The target is a bacterial flavodoxin-like domain-containing protein: MNRTLIVYFSYQGHTRQVAEQLQKATGGTLFEIKAAEAYPSDYESCVARAKKEVREGRWPELAEHCKDIASYDTILLGTPNWFNTLAPPVAAFLASNDFSGKTIAAFCTHGGGGLGRITGDVRKLGTGATVLSSLEVYGRDAADAGRRIDAWLSANDLNRR

The starting design is an 84-residue minibinder: SEEEEREELTKEIEELLRKLAPDDEDYEKMKGLMQNMLEFMDAEVMRKFKKNFKELLEEMLKKGAPSKERRRAFRDFLKDFMDF

Here is the predicted structure of the unmutated complex.
């Protein structure tokens, strides 16, 4: 039986909304990535911290680790587009695990930046994984992404239960 | 080089931004937001953005100088471009 983990970081809630719809569509297990120190709610402070983390390649400590990651075959990995790439907590998650024998398919929320370097950075950091095509969703459309999700899952042969 | 092309593209995009925001204070605020948005983009993505921005700017300017409300909408777009 193929076991699916839906692991994501969300700041404004858009990525969480997509993750919840993916859970309904796949039956996968949700796991929210959280930095040990929460990002400031103030836009300027959040951007300044994230910029430094991306520039330096210095990922935050994570609040929790997924203890049973070895038991999953497929990882649906969710991130907002921050500075044309993964949010730093998602990069930290990828860097702290071995994905040998696993499949990763990323999904991203954005306001116009699209996927940027997300798929490529998943390949770089997701050591050992087979990386499939990524989904992008406008944050403003995140609450009603079902058609895009279904098409993406079908295209990647991920809707098999 | 990729870095030299990115620097050239950044200057060109900032020149386009100047047409939208002729006031220095408004320009500097938008420039800061634009630089955050462009940082870490590769040249291919920046070329696509420049083309789209130039087209958008041309349409806006057909209707005359951008209103205060349009300039605010564009600043909001820059903030929202990344999903912060």
């Amino acid at each position: 039986m193929n076991r699916t983990l839906i692991v994501y970081f969300s700041y404004q809630g858009h990525t969480r909304q997509v993750a919840e719809q993916l859970q309904k569509a796949t039956g996968g297990t949700l796991f929210e990535i959280k930095a040990a120190e929460a990002y400031p709610s103030d836009y300027e402070s959040c951007v300044a911290r994230a910029k430094k983390e991306v520039r330096e390649g210095r990922w935050p400590e994570l609040a929790e680790h997924c203890k049973d990651i070895a038991s999953y075959d497929t990882i649906l990995l969710g991130t907002p587009n921050w500075f044309n790439t993964l949010a730093p907590p998602v990069a930290a998650f990828l860097a702290s695990n071995d994905f040998s024998g696993k499949t990763i398919a990323a999904f991203c929320t954005h306001g116009g930046g699209g996927l940027g370097r997300i798929t490529g950075d998943v390949r770089k950091l997701g050591t050992g994984a087979t990386v499939l095509s990524s989904l992008e969703v406008y944050g403003r459309d995140a609450a009603d992404a079902g058609r895009r999700i279904d098409a993406w899952l079908s295209a990647n042969d991920l809707n098999r239960r | 080089s990729e870095e030299e092309e990115r620097e050239e593209l950044t200057k060109e995009i900032e020149e386009l931004l100047r047409k939208l925001a002729p006031d220095d204070e408004d320009y500097e605020k938008m420039k800061g937001l634009m630089q955050n948005m462009l940082e870490f983009m590769d040249a291919e993505v920046m070329r696509k953005f420049k083309k789209n921005f130039k087209e958008l700017l041309e349409e806006m300017l057909k209707k005359g100088a951008p209103s205060k409300e349009r300039r605010r909408a564009f600043r909001d777009f820059l903030k929202d471009f990344m999903d912060f």

The target's site combines a hydrophobic patch around Tyr43, Val47, Trp82 and Phe83, a polar spot at His14 and Thr109, and a glycine loop from Gly111 to Gly113. The binder's fourth helix and short tail meet these features, while its second helix faces the target's positively charged Lys51 and Arg55. All structures and outcomes here come from computation rather than measurement.

## Variant 1: positions 40, 41 and 83

The variant changing phenylalanine 40 to glutamate, methionine 41 to isoleucine and aspartate 83 to glutamate is predicted to engage the target far less strongly than the starting design. Originally, binder Phe40 rests against target Val54, Arg55 and Phe83, binder Asp83 hydrogen-bonds to target His14 and Thr109, and binder Met41 is peripheral. The variant cannot be placed reliably, so the cause stays open.

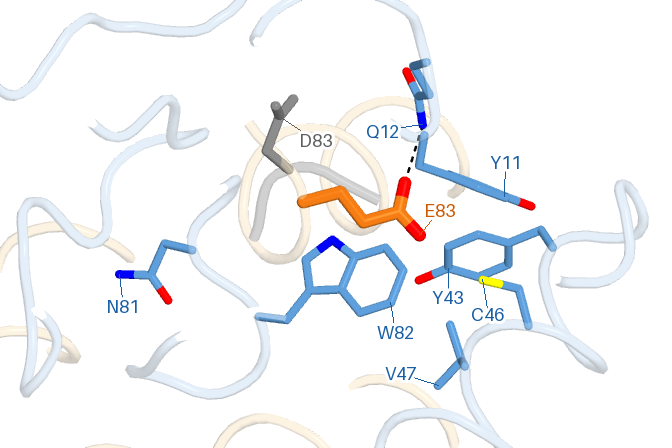
Aspartate 83 (gray) to glutamate (orange), with target residues including Gln12, Asn81 and Trp82 in blue. Dashes in these pictures mark polar contacts in a single prediction; some don't hold up in repeat predictions, and the text doesn't count them.

## Variant 2: positions 36 and 84

For asparagine 36 to aspartate and phenylalanine 84 to methionine, the model expects binding to rise. On the binder's second helix, Asp36 turns a hydrogen bond with target Lys51 into a salt bridge. At the tail's end, flexible Met84 keeps most of the ring's partners: target Tyr43, Cys46, Val47, Trp82 and Phe83. Either change could explain the gain, and both are carried forward.

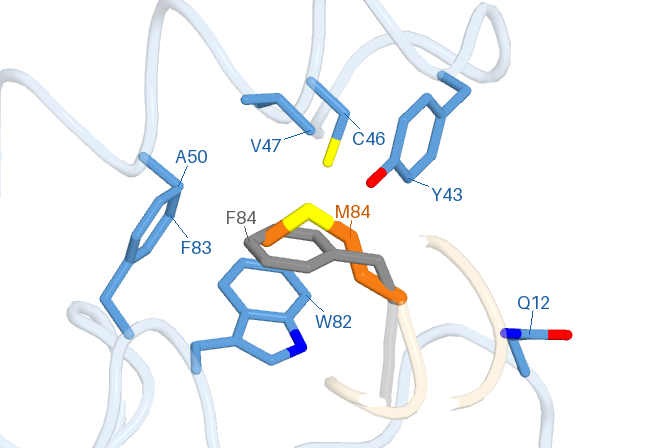
Phenylalanine 84 to methionine, with target Tyr43, Cys46, Val47, Trp82 and Phe83.

## Variant 3: positions 80 and 84

With aspartate 80 to histidine and methionine 84 to isoleucine, the modelled association seems to deteriorate sharply from the best design so far. Binder Asp80 normally shares a backbone hydrogen bond with target Gly111. Branched isoleucine may fit the hydrophobic patch less readily than methionine, but no dependable structure emerges to test that idea.

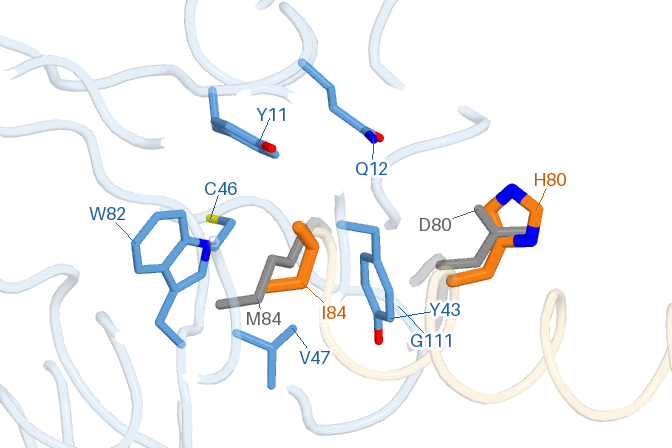
Methionine 84 to isoleucine and aspartate 80 to histidine, with target Tyr43, Trp82 and Gly111.

## Variant 4: position 82

Once the change of methionine 82 to glutamine is in the sequence, predicted affinity is higher. This residue, ending the binder's fourth helix, trades packing against target Trp82 and Phe83 for a hydrogen bond to target Tyr43. Binder Phe81 also settles against target Gly111. An amide apparently suits this spot because it can pair with the tyrosine hydroxyl. Gln82 is kept.

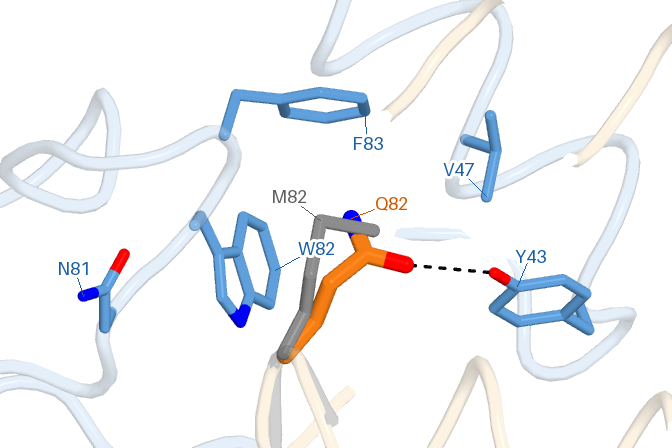
Methionine 82 to glutamine, with target Tyr43, Trp82 and Phe83.

## Variant 5: position 75

The arginine 75 to lysine variant is predicted to engage the target about as strongly as the best design so far. On the binder's fourth helix, a salt bridge to target Glu44 gives way to packing against target Tyr43, and binder Leu33 and Phe81 lose some packing. The exchanges may roughly cancel, and the change is not adopted.

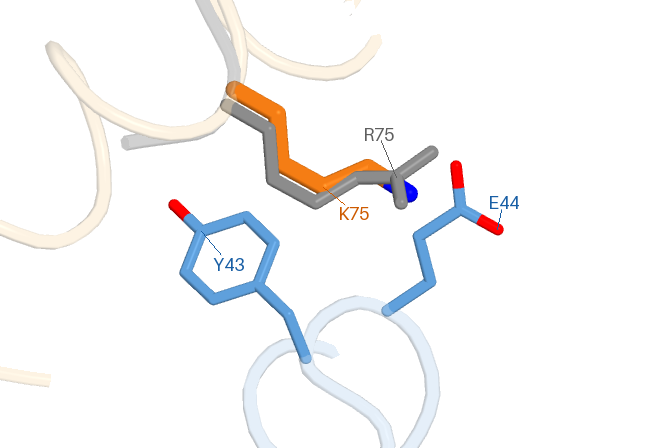
Arginine 75 to lysine, with target Tyr43 and Glu44.

## Variant 6: positions 33, 40 and 81

For leucine 33 to alanine, phenylalanine 40 to tryptophan and phenylalanine 81 to leucine, the model expects binding to fall steeply. All three binder residues supply packing: Leu33 against target Glu44, Phe40 around target Val54 and Phe83, and Phe81 along the glycine loop. Reshaping them together may spoil the fit, though the new arrangement is too uncertain to read.

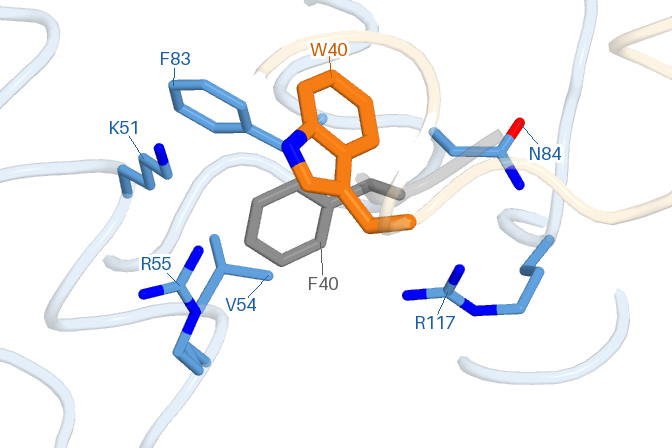
Phenylalanine 40 to tryptophan, with target Lys51, Val54, Arg55 and Phe83.

## Variant 7: positions 29, 48 and 52

With lysine 29 to histidine, lysine 48 to arginine and asparagine 52 to glutamine, the computed association seems to improve. The old residues have little or no steady contact with the target. Now His29, on the binder's second helix, hydrogen-bonds to target Glu44, while Arg48 and Gln52, on the third, bond to the backbone of target Gly112 and Gly111 respectively. Their greater length plausibly brings that loop within reach. All three changes are carried forward.

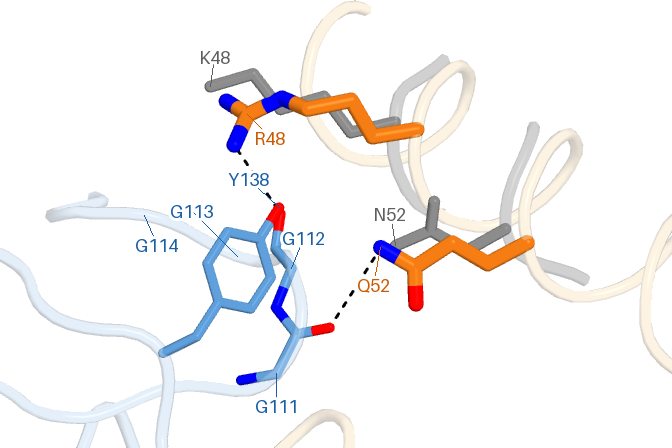
Lysine 48 to arginine and asparagine 52 to glutamine, with target Gly111 to Gly114 and Tyr138.

## Variant 8: positions 29, 40 and 79

Once histidine 29 to tyrosine, phenylalanine 40 to tryptophan and lysine 79 to tryptophan are in the sequence, expected affinity is much lower. Binder Tyr29 loses the hydrogen bond to target Glu44. Binder Trp40 exchanges target Lys51 for Arg55, and binder Trp79 stays against target Tyr43. The backbone bond from binder Asp80 to target Gly111 also disappears, suggesting that the larger rings shift the interface.

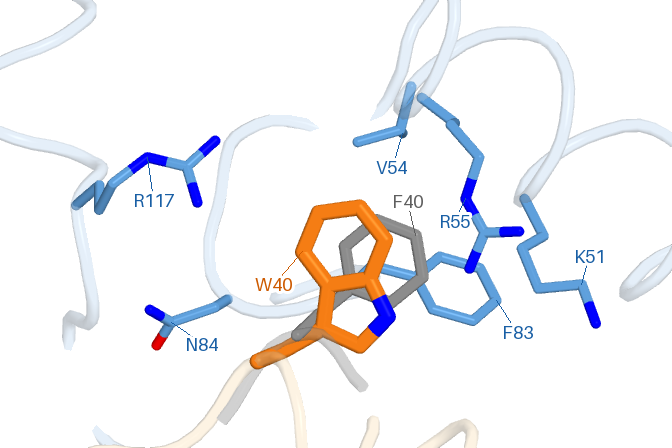
Phenylalanine 40 to tryptophan, with target Val54, Arg55, Phe83 and Asn84.

## Variant 9: positions 39 and 83

The variant changing glutamate 39 to tyrosine and aspartate 83 to arginine is modelled as engaging the target far less strongly than the best design so far. Binder Tyr39 only grazes target Arg55, where glutamate makes a salt bridge. Binder Arg83 lies against target His14 but loses the hydrogen bonds to it and Thr109. A long, positive side chain probably cannot replace a compact hydrogen-bond acceptor here, although the lost salt bridge may also matter.

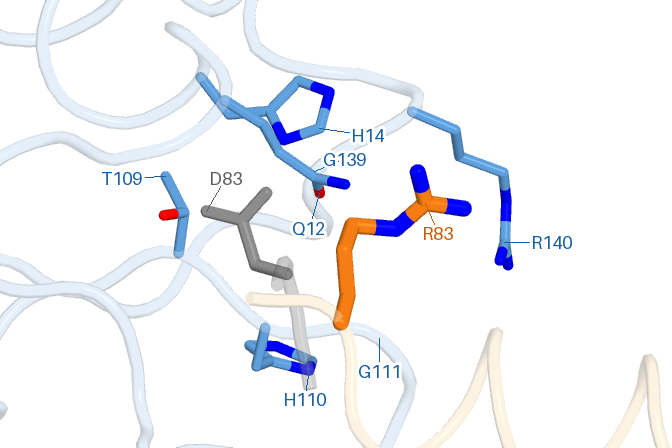
Aspartate 83 to arginine, with target His14, Thr109 and His110.

## Variant 10: positions 29 and 39

For histidine 29 to phenylalanine and glutamate 39 to aspartate, the model expects binding to fall. Binder Phe29 has no polar ring atoms and loses the hydrogen bond to target Glu44, whereas binder Asp39 preserves the salt bridge to target Arg55. The missing bond is the more visible explanation, but the shorter acid may contribute.

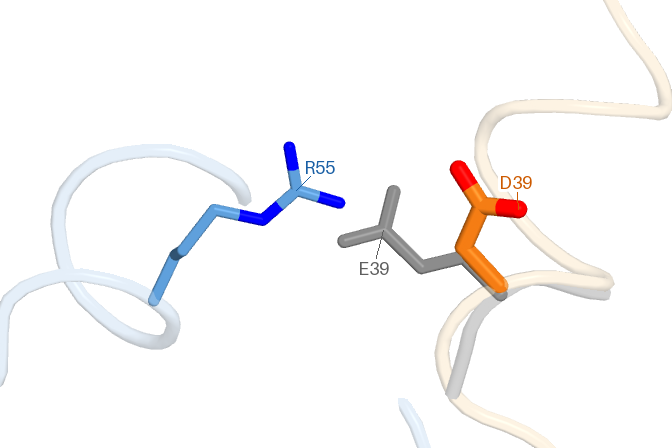
Glutamate 39 to aspartate, with target Arg55.

## Variant 11: positions 40 and 75

With phenylalanine 40 to arginine and arginine 75 to serine, the predicted association seems to deteriorate greatly. No reliable placement is found. Binder Arg40 would replace aromatic packing with a positive charge near target Lys51 and Arg55, probably inviting repulsion. Binder Ser75 may be too short to lean on target Tyr43 as arginine does.

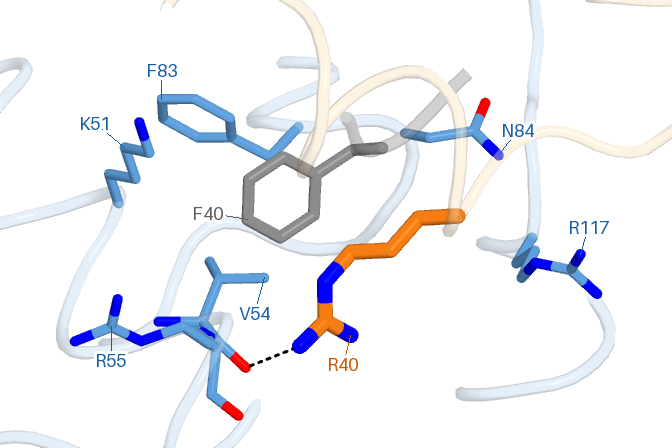
Phenylalanine 40 to arginine, with target Lys51, Arg55, Phe83 and Arg117.

## Variant 12: positions 36, 42 and 82

Once aspartate 36 to phenylalanine, aspartate 42 to serine and glutamine 82 to isoleucine are in place, computed affinity is far lower. The binder's position becomes uncertain, but nonpolar side chains cannot reproduce the salt bridge from its Asp36 to target Lys51, or the hydrogen bond from its Gln82 to target Tyr43. These are likelier causes than losing Asp42, a binder loop residue without a regular target partner.

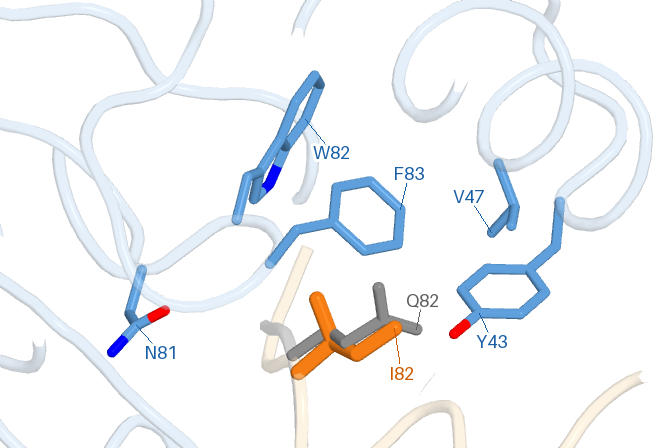
Glutamine 82 to isoleucine, with target Tyr43, Trp82 and Phe83.

## Variant 13: positions 48 and 83

The variant changing arginine 48 to aspartate and aspartate 83 to serine is predicted to engage the target much less strongly than the best design so far. Binder Asp48 loses the hydrogen bond to target Gly112. Binder Ser83 still bonds to target His14 and Thr109, but gives up contact with target Pro80 and Trp82. Those retained bonds therefore seem insufficient to offset the other losses.

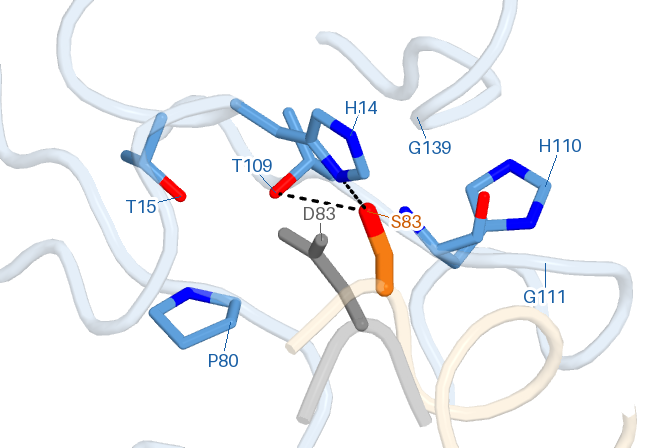
Aspartate 83 to serine, with target His14, Pro80, Thr109 and His110.

## Variant 14: positions 37 and 75

For methionine 37 to leucine and arginine 75 to lysine, the model expects binding to rise. Arg75 now rests on target Tyr43 in the best design so far, and lysine keeps that contact while adding a salt bridge to target Glu44. Binder residue 37 only brushes Tyr43 in either form, but its helix neighbours Asp36 and Glu39 gain contacts with target Val47 and Lys51 respectively. Since Lys75 alone makes little difference in variant 5, the gain may depend on Leu37 or on the changes adopted in between. Both changes are kept.

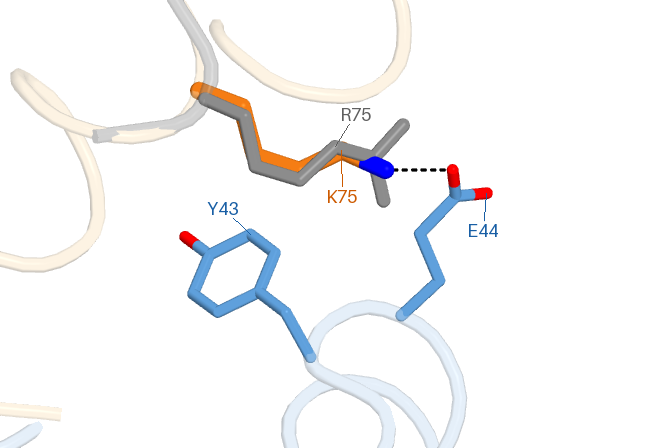
Arginine 75 to lysine, with target Tyr43 and Glu44.

## Variant 15: position 81

With phenylalanine 81 to serine, the modelled association seems to deteriorate severely. The backbone hydrogen bond to target Gly111 survives, but packing against target Gly112 and Gly113 vanishes, as does the bond from binder Gln82 to target Tyr43. Glycines leave their backbone open to a flat ring, and this single change suggests that covering it matters greatly.

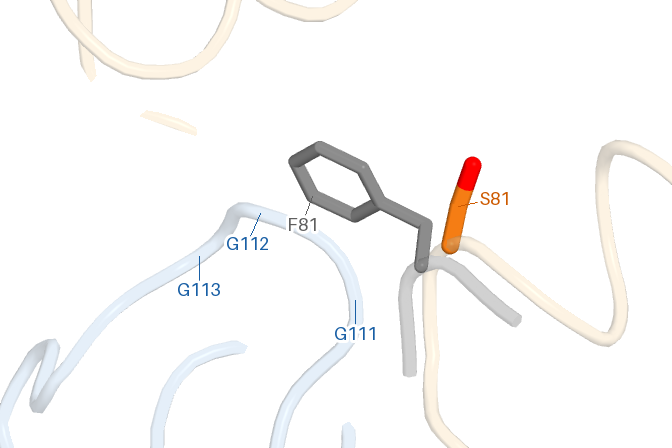
Phenylalanine 81 to serine, with target Gly111, Gly112 and Gly113.

## Variant 16: positions 42, 81 and 84

Once aspartate 42 to threonine, phenylalanine 81 to leucine and methionine 84 to alanine are in the sequence, predicted affinity is much lower. Binder residue 42 remains peripheral. Binder Leu81 touches target Gly111 but loses the backbone bond to it and the packing against Gly112 and Gly113. Binder Ala84 makes a backbone hydrogen bond to target His14 and leaves the hydrophobic patch. Either loss of packing could account for the decline.

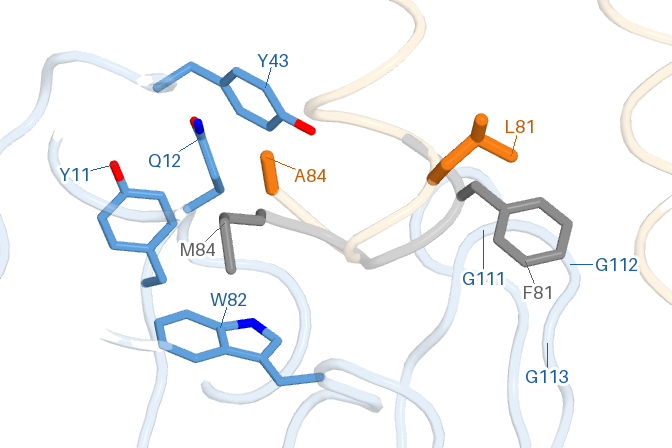
Methionine 84 to alanine and phenylalanine 81 to leucine, with target Tyr11, Tyr43, Trp82 and Gly111 to Gly113.

## What the target favors

The best design overall combines variants 2, 4, 7 and 14, and is predicted to bind far better than the start, with a confidently modelled interface: SEEEEREELTKEIEELLRKLAPDDEDYEHMKGLMQDLLEFMDAEVMRRFKKQFKELLEEMLKKGAPSKERRRAFKDFLKDFQDM

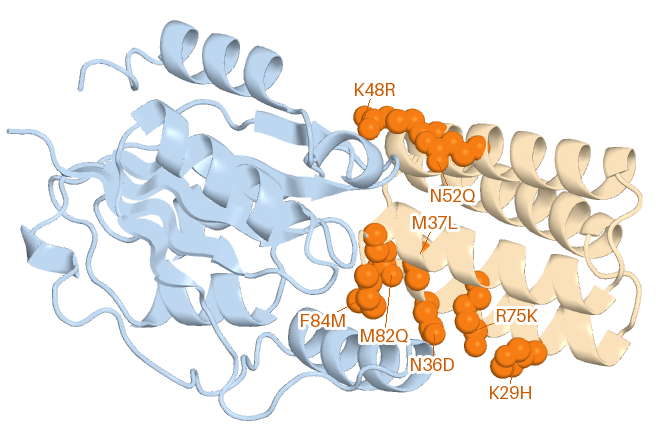
The final complex, with the target pale blue, the binder pale orange and side chains that differ from the start as orange spheres.

The predictions favor an interface centred on the binder's last four residues. Phe81 lays an aromatic ring over the target's glycine loop, and Gln82 offers an amide to target Tyr43; single changes support both preferences. Asp83 brings a short acid to target His14 and Thr109, and Met84 brings a long, flexible side chain to the hydrophobic patch.

The remaining preferences, like those at 83 and 84, are inferred from combined changes. On the binder's second helix, the models favor Phe40 against target Val54 and Phe83, acids at 36 and 39 facing target Lys51 and Arg55, and a hydrogen-bond donor at 29 for target Glu44. Long polar side chains at binder positions 48 and 52 reach the glycine loop, and Lys75, introduced with Leu37, spans target Tyr43 and Glu44.

The predictions disfavor shrinking binder residue 81. Less certainly, they argue against charge or extra bulk at 40, replacing the acid at 83, a small or branched residue at 84, and nonpolar side chains in place of the binder's hydrogen bonds and salt bridges.